The starting design is a 116-residue nanobody set against L-rhamnose mutarotase, with its CDR3 loop lying between a helical region and a tryptophan-bearing loop of the target. All structures here are computer models, and every effect on binding is a prediction from evaluating them, not a measurement.

Target sequence: MKRVAQVIRVRPEKLDEYRELHRNVPQPVLDTLRRCHIANYSIHLLGDRLFSYFEYHGDDLAADLARMAADEHTREWWERTDPCQQPVEEAAPGDWWTPMEQVFLME

Starting nanobody: EVQLVESGGGLVQPGRSLTLSCAASGFTISTRVMGWYRQAPGKQRELVAAILDDNAIYADSVKGRFTISRDNAKNSIYLQMNSLRPEDTALYYCAAYPSSFSGSYWGQGTQVTVSS

Residues are numbered sequentially along each chain, not by an antibody scheme. In CDR3, Phe101 sits in a hydrophobic pocket formed by the target's Ile38, Tyr41, Phe54, Leu65 and Met68. Its neighbour Ser102 rests against target Trp78 and hydrogen-bonds to target Asp82 and Trp97. From CDR1, Arg32 forms a salt bridge with target Asp95. CDR2 covers the target's helical Ala62, Ala63 and Ala66, while the framework meets target Ala70, Glu72 and Arg75.

Each step applies a mutation to the template, meaning the best design so far.

## Step 1: p.Ser102Tyr

With p.Ser102Tyr in CDR3, the design ranks lower than the template. The serine fits against target Trp78 while hydrogen-bonding to Asp82 and Trp97, but the tyrosine variant cannot be placed reliably on the target. A phenol ring may be too bulky for this site, though there are no trustworthy new contacts to confirm it. Ser102 stays.

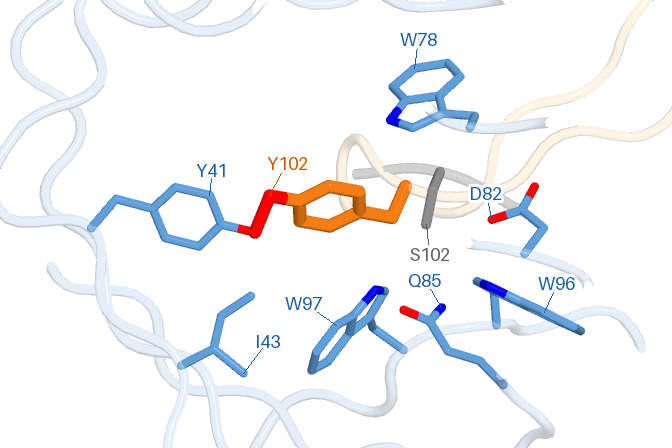
The p.Ser102Tyr site, with the old side chain in gray, the new one in orange and target residues, including Trp78, Asp82 and Trp97, in blue. The close-ups each come from a single predicted structure, whose polar contacts are dashed; the text follows the consensus of the predictions, so the two can differ.

## Step 2: p.Gly26Tyr

The CDR1 mutation p.Gly26Tyr leaves the ranking essentially unchanged. Glycine only grazes target Pro93 and Gly94, and tyrosine does no more than brush Pro93. At this edge of the interface the ring seems to find room but little to engage, and it is not carried forward.

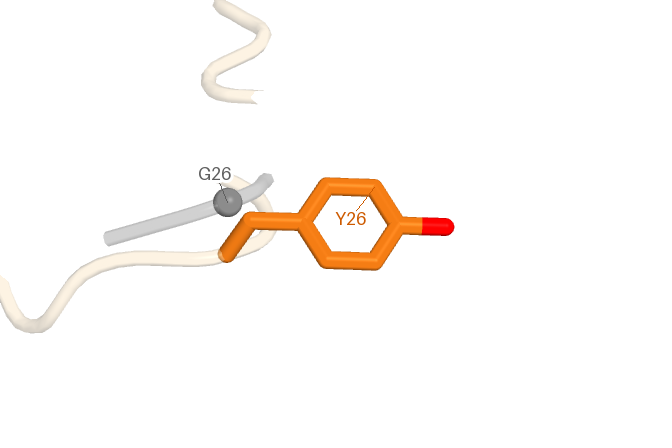
The p.Gly26Tyr site, with no target residue near enough to be drawn.

## Step 3: p.Ser102Leu

The mutation p.Ser102Leu is predicted to destabilize the complex. Leucine has no hydroxyl to reproduce the serine's hydrogen bonds with target Asp82 and Trp97, and the variant settles into no dependable binding position. Tyrosine has a hydroxyl and also ranks lower, so added size is the likelier common cause. The template is unchanged.

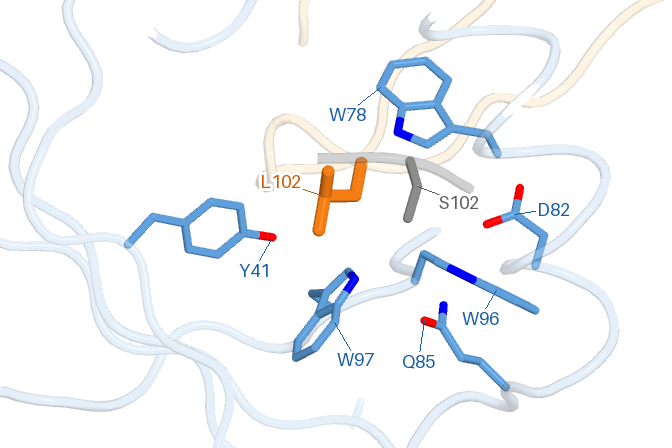
The p.Ser102Leu mutation among target residues including Tyr41, Trp78, Asp82 and Trp97.

## Step 4: p.Phe27Gln

The variant carrying p.Phe27Gln in CDR1 ranks lower and is dropped. The phenylalanine makes only glancing contact with target Pro93 and Gly94, and with glutamine the placement of the nanobody becomes uncertain. The contacts do not explain this result. An aromatic residue here often supports the fold of CDR1 in nanobodies, so the cost may be indirect.

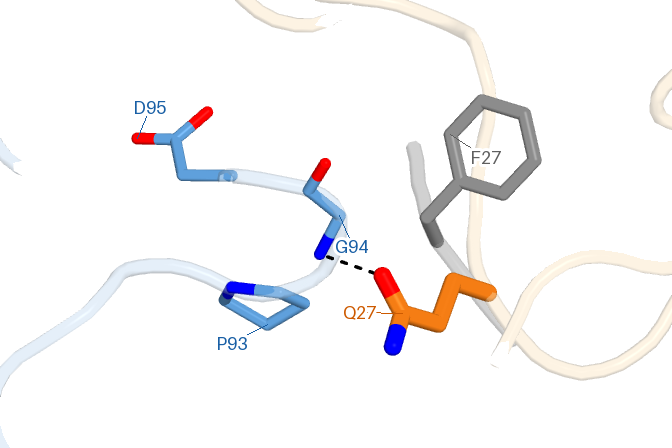
The p.Phe27Gln mutation beside target Pro93, Gly94 and Asp95.

## Step 5: p.Phe101Leu

In CDR3, p.Phe101Leu ranks about level with the template. Leucine keeps the phenylalanine's contacts with target Ile38, Tyr41, Phe54 and Met68 but no longer reaches Leu65. Its backbone gains a hydrogen bond to target Trp78, and the backbone of binder Ser99 gains one to target Gln6. The pocket appears to accept a smaller hydrophobic group, perhaps with the new bonds offsetting the lost packing. The template retains Phe101.

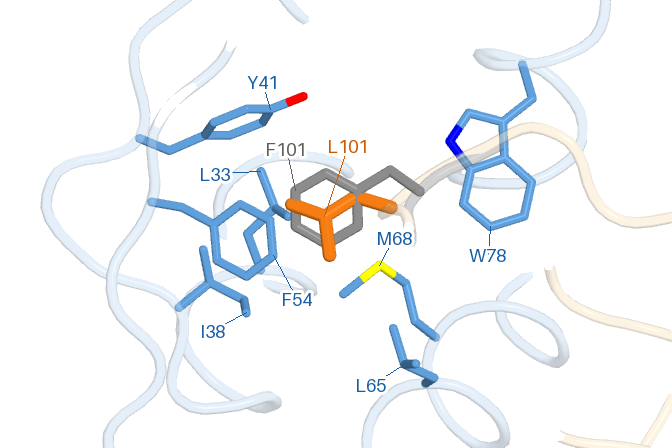
The p.Phe101Leu mutation with target Leu33, Ile38, Tyr41, Phe54, Leu65, Met68 and Trp78.

## Step 6: p.Pro98Arg

With p.Pro98Arg in CDR3, the design ranks far higher. Proline merely skims target Trp96. Arginine forms a salt bridge with target Asp82, lies along Asp95 and Trp96, and makes a main-chain hydrogen bond with the backbone of Trp96. The gain plausibly has two sources: a long, positive side chain suits this acidic patch, and replacing proline frees a backbone NH and relaxes the loop's geometry.

The rest of CDR3 adjusts. Binder Ser99 now leans on target Trp96 and hydrogen-bonds to the backbone of Trp97. Binder Tyr97 trades target Trp78 for Ala66, and binder Ser102 gives up its contact with Trp78 and its bond to Asp82. This variant becomes the template.

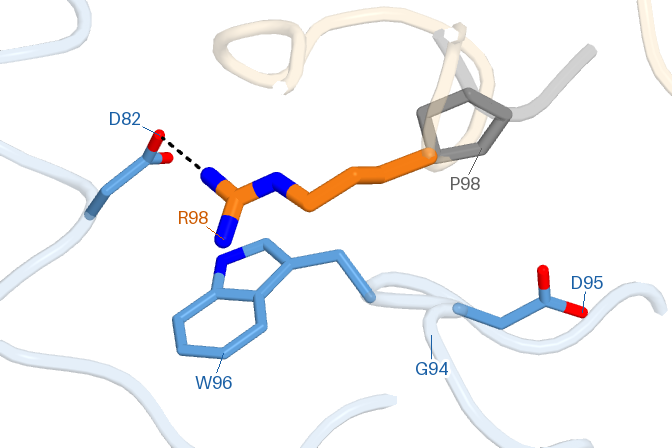
The p.Pro98Arg mutation with target Asp82, Gly94, Asp95 and Trp96.

## Step 7: p.Ser102Ile

On the new template, p.Ser102Ile is predicted to destabilize the complex strongly. Ser102 now rests against target Trp96, whereas isoleucine meets target Phe54 and Trp97 in a shifted pose. Binder Ser99 loses target Trp96, binder Ser100 loses Phe54, and binder Phe101 loses Leu33. New contacts from the binder's Tyr97, Phe101 and Trp106, to target Leu65, Leu61 and Ala69 respectively, do not compensate. Once again, a larger residue here seems to unseat the loop, and the serine is kept.

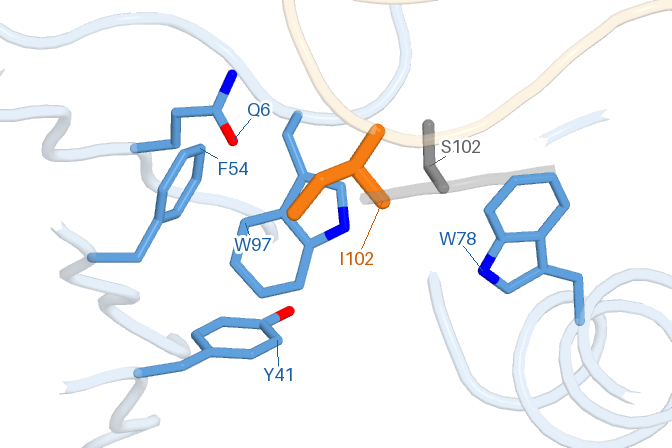
The p.Ser102Ile mutation, with the old binder superimposed on the new pose, near target Gln6, Tyr41, Phe54, Trp78 and Trp97.

## Step 8: p.Arg98Ala

The mutation p.Arg98Ala ranks far below the template. Alanine still touches target Asp95, but the salt bridge to Asp82 disappears, as do the packing and main-chain bond with Trp96. Binder Ser99 loses its bond to target Trp97, and binder Ser100 leaves target Phe54. Binder Ser102 regains target Asp82 and binder Val33 picks up Ala62, without rescuing the design.

Alanine also has a backbone NH, so removing proline is apparently not enough to explain step 6. The arginine side chain itself seems to matter, and it remains.

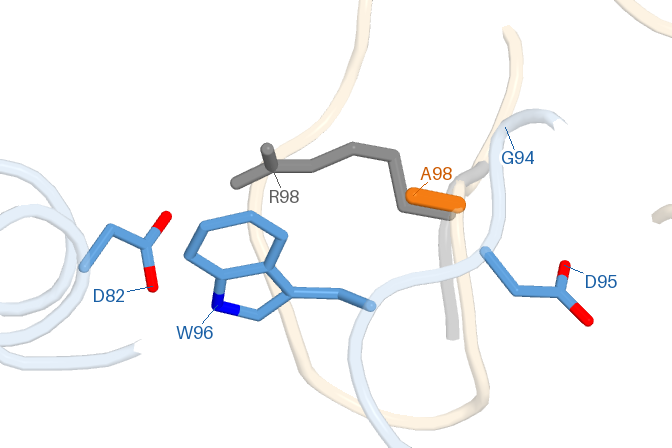
The p.Arg98Ala mutation facing target Asp82, Gly94, Asp95 and Trp96.

## Step 9: p.Ser100Ala

The CDR3 mutation p.Ser100Ala is predicted to stabilize the complex. Serine contacts target Phe54. Alanine keeps that contact, adds target Leu65 and hydrogen-bonds through its backbone to target Gln6. Burying a hydroxyl without a partner is costly, so a plain methyl group probably suits this nonpolar surface better. Ala100 joins Arg98 in the template.

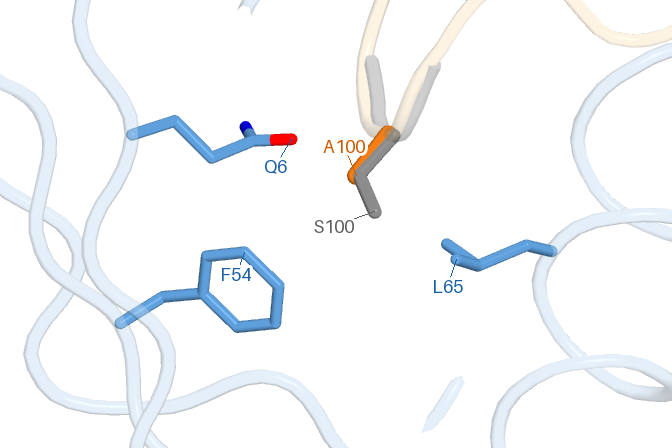
The p.Ser100Ala mutation next to target Gln6, Phe54 and Leu65.

## Step 10: p.Leu52Glu

The ranking hardly moves with p.Leu52Glu in CDR2. In this template the leucine makes only marginal contact with target Ala62, and glutamate does the same. Exchanging a hydrophobic side chain for a charged one to so little effect suggests that the position is largely exposed. The mutation is not kept.

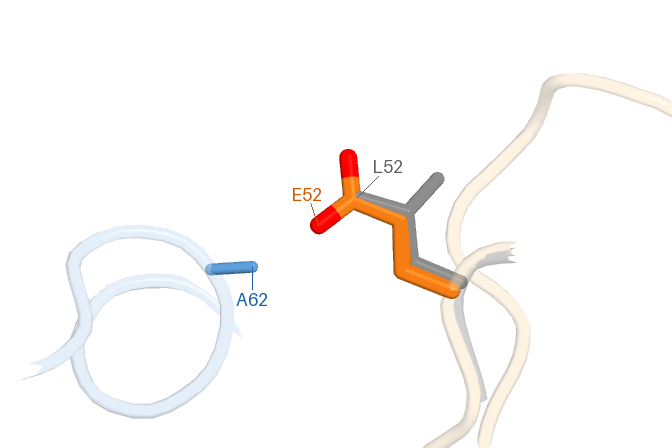
The p.Leu52Glu mutation near target Ala62.

## Step 11: p.Ser102Asn

The design with p.Ser102Asn ranks far lower. Where serine sits against target Trp96, asparagine contacts and hydrogen-bonds to target Trp97. Binder Ser99 comes away from Trp96, and binder Ala100 loses both its bond to target Gln6 and its contact with Phe54. Binder Phe101 gains target Tyr56 and Leu61, and binder Val33 gains Leu65, consistent with a displaced loop.

Aromatic, aliphatic and polar replacements have now all ranked below Ser102. Each is larger than serine, which points to limited space more than to polarity. The template stands.

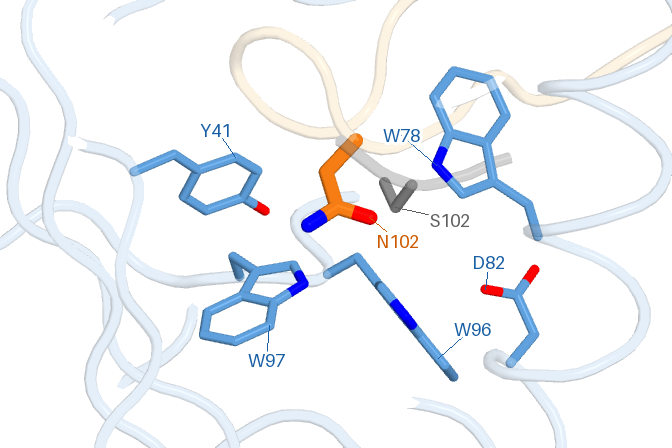
The p.Ser102Asn mutation with target Tyr41, Trp78, Asp82, Trp96 and Trp97.

## Step 12: p.Phe101Gln

For p.Phe101Gln, the prediction is a large destabilization. The template's phenylalanine is enclosed by target Leu33, Ile38, Tyr41, Phe54, Leu65 and Met68, of which glutamine retains only Tyr41. It keeps the backbone bond to target Trp78, adds hydrogen bonds to target Ser52 and Trp97, and lies against Trp97, while binder Ser99 loses target Trp96.

The polar contacts appear to be a poor exchange for a filled pocket. Since leucine is tolerated on the starting template, hydrophobicity probably matters more here than aromaticity. Phe101 is retained.

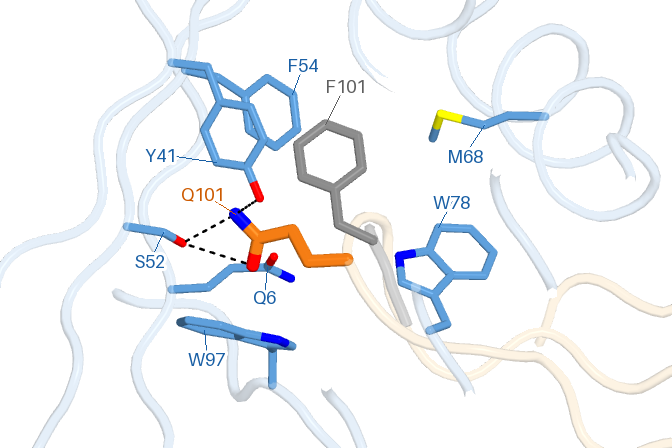
The p.Phe101Gln mutation among target residues including Tyr41, Ser52, Phe54, Trp78 and Trp97.

## Step 13: p.Arg32Leu

In CDR1, p.Arg32Leu ranks far lower than the template. Arginine pairs with target Asp95 and hydrogen-bonds to the backbone of Pro93, whereas the shorter, uncharged leucine finds no lasting partner. CDR3 is affected too: its Ser99, Ala100 and Phe101 lose their respective contacts with target Trp96, Gln6 and Leu65. The only gain is between binder Val33 and target Ala62. Arg32 may therefore help orient the whole nanobody, and it stays.

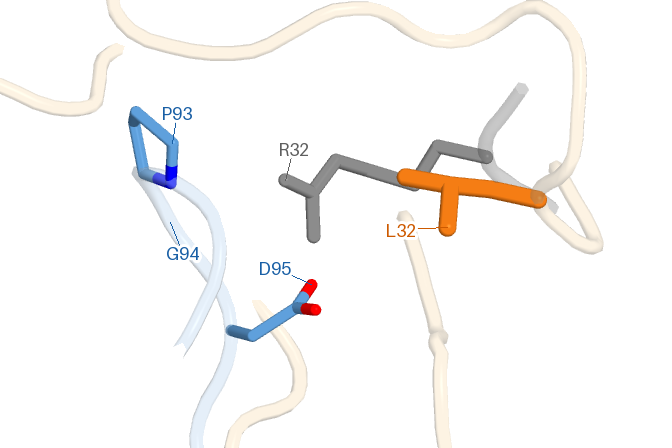
The p.Arg32Leu mutation opposite target Pro93, Gly94 and Asp95.

## Step 14: p.Asn55Arg

The variant with p.Asn55Arg in CDR2 ranks higher. Asparagine has no consistent contact with the target, but arginine reaches target Asp60 and forms a salt bridge. Its length and charge seem to extend the interface to an acidic residue at the rim while leaving the other contacts in place. The template now carries Arg55, Arg98 and Ala100.

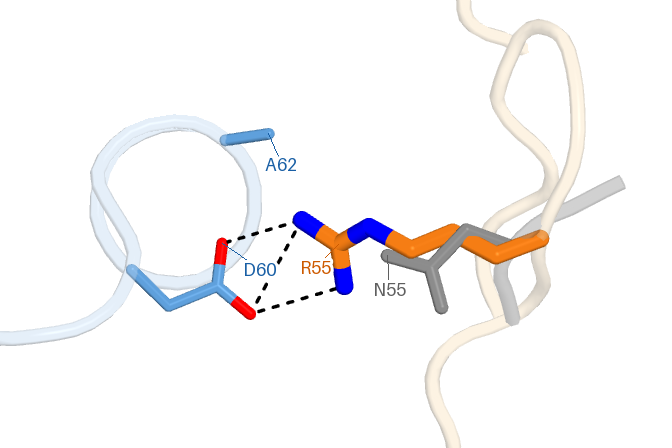
The p.Asn55Arg mutation with target Asp60 and Ala62.

## Step 15: p.Ser99Gly

The CDR3 mutation p.Ser99Gly is predicted to destabilize the complex. Serine nestles against target Trp96 and Trp97 and hydrogen-bonds to the Trp97 backbone. Glycine loses all of this and keeps only a faint contact with target Gln6. The missing side chain is the likely cause, possibly along with greater loop flexibility. The mutation is discarded.

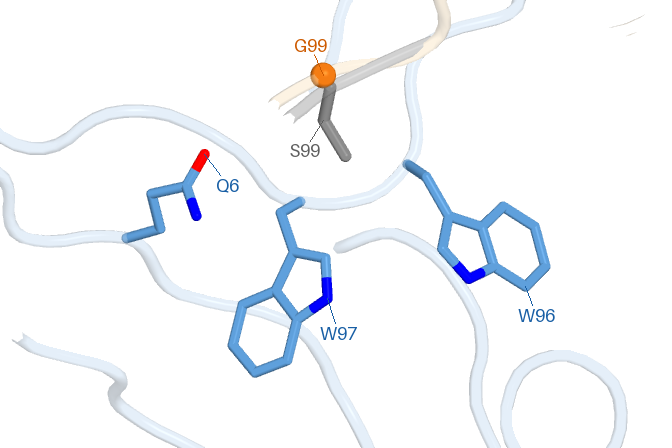
The p.Ser99Gly mutation beside target Gln6, Trp96 and Trp97.

## Step 16: p.Ser99Gln

At the same position, p.Ser99Gln ranks far lower. Glutamine hydrogen-bonds to target Asp95 and lies against the target's Asp95, Trp97 and Pro99, while binder Tyr97 gains target Ala69. However, the serine's contact with Trp96 and its bond to the Trp97 backbone are gone. Glycine forfeits the same interactions, which suggests that a short hydroxyl side chain fits here in a way that other contacts do not replace. The template keeps Ser99.

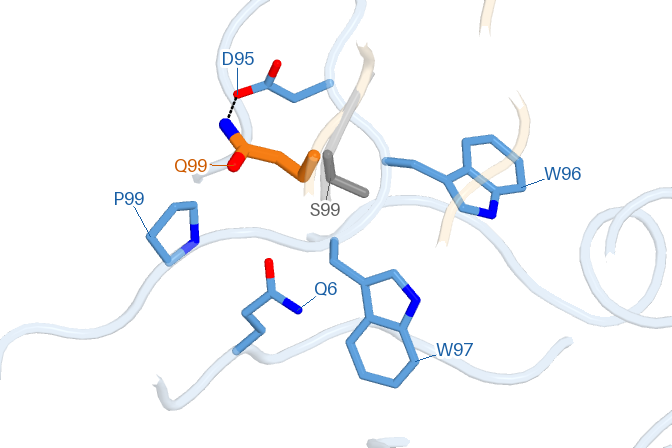
The p.Ser99Gln mutation with target Gln6, Asp95, Trp96, Trp97 and Pro99.

## The final design

The best design overall carries p.Asn55Arg/p.Pro98Arg/p.Ser100Ala. It ranks far higher than the starting nanobody, and its interface is predicted with confidence.

Final nanobody: EVQLVESGGGLVQPGRSLTLSCAASGFTISTRVMGWYRQAPGKQRELVAAILDDRAIYADSVKGRFTISRDNAKNSIYLQMNSLRPEDTALYYCAAYRSAFSGSYWGQGTQVTVSS

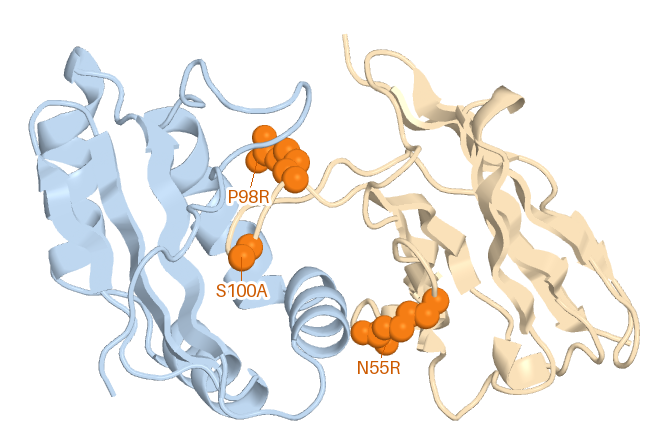
The whole final complex, with the target in pale blue, the binder in pale orange and the side chains that differ from the start as orange spheres.

## What this target wants from a binder

The predictions favor a hydrophobic CDR3 tip flanked by small residues. Binder position 101 needs a sizeable nonpolar side chain for the pocket around target Ile38, Tyr41, Phe54 and Met68. Phenylalanine serves, and leucine does about as well in the starting design. Alanine is preferred to serine at binder position 100, against target Phe54 and Leu65. Serine is the best residue tried at binder positions 99 and 102, beside the target's Trp96 and Trp97.

Around this core, the models favor arginines that reach the target's aspartates: binder Arg32 to Asp95, Arg98 to Asp82 and Arg55 to Asp60. Arg32 and Arg98 also hydrogen-bond to the backbone of the target loop running from Pro93 to Trp97, and the replacement tried for each carries a large predicted cost.

The predictions argue against enlarging binder Ser102, lengthening or removing the side chain of Ser99, and putting a polar residue such as glutamine in place of Phe101. They also favor keeping binder Phe27, although its contacts do not show why. The mutations tried at the peripheral binder positions 26 and 52 make little difference. A new hydrogen bond is not favored when it comes at the expense of the hydrophobic pocket or the close fit of CDR3 along the target's tryptophan loop.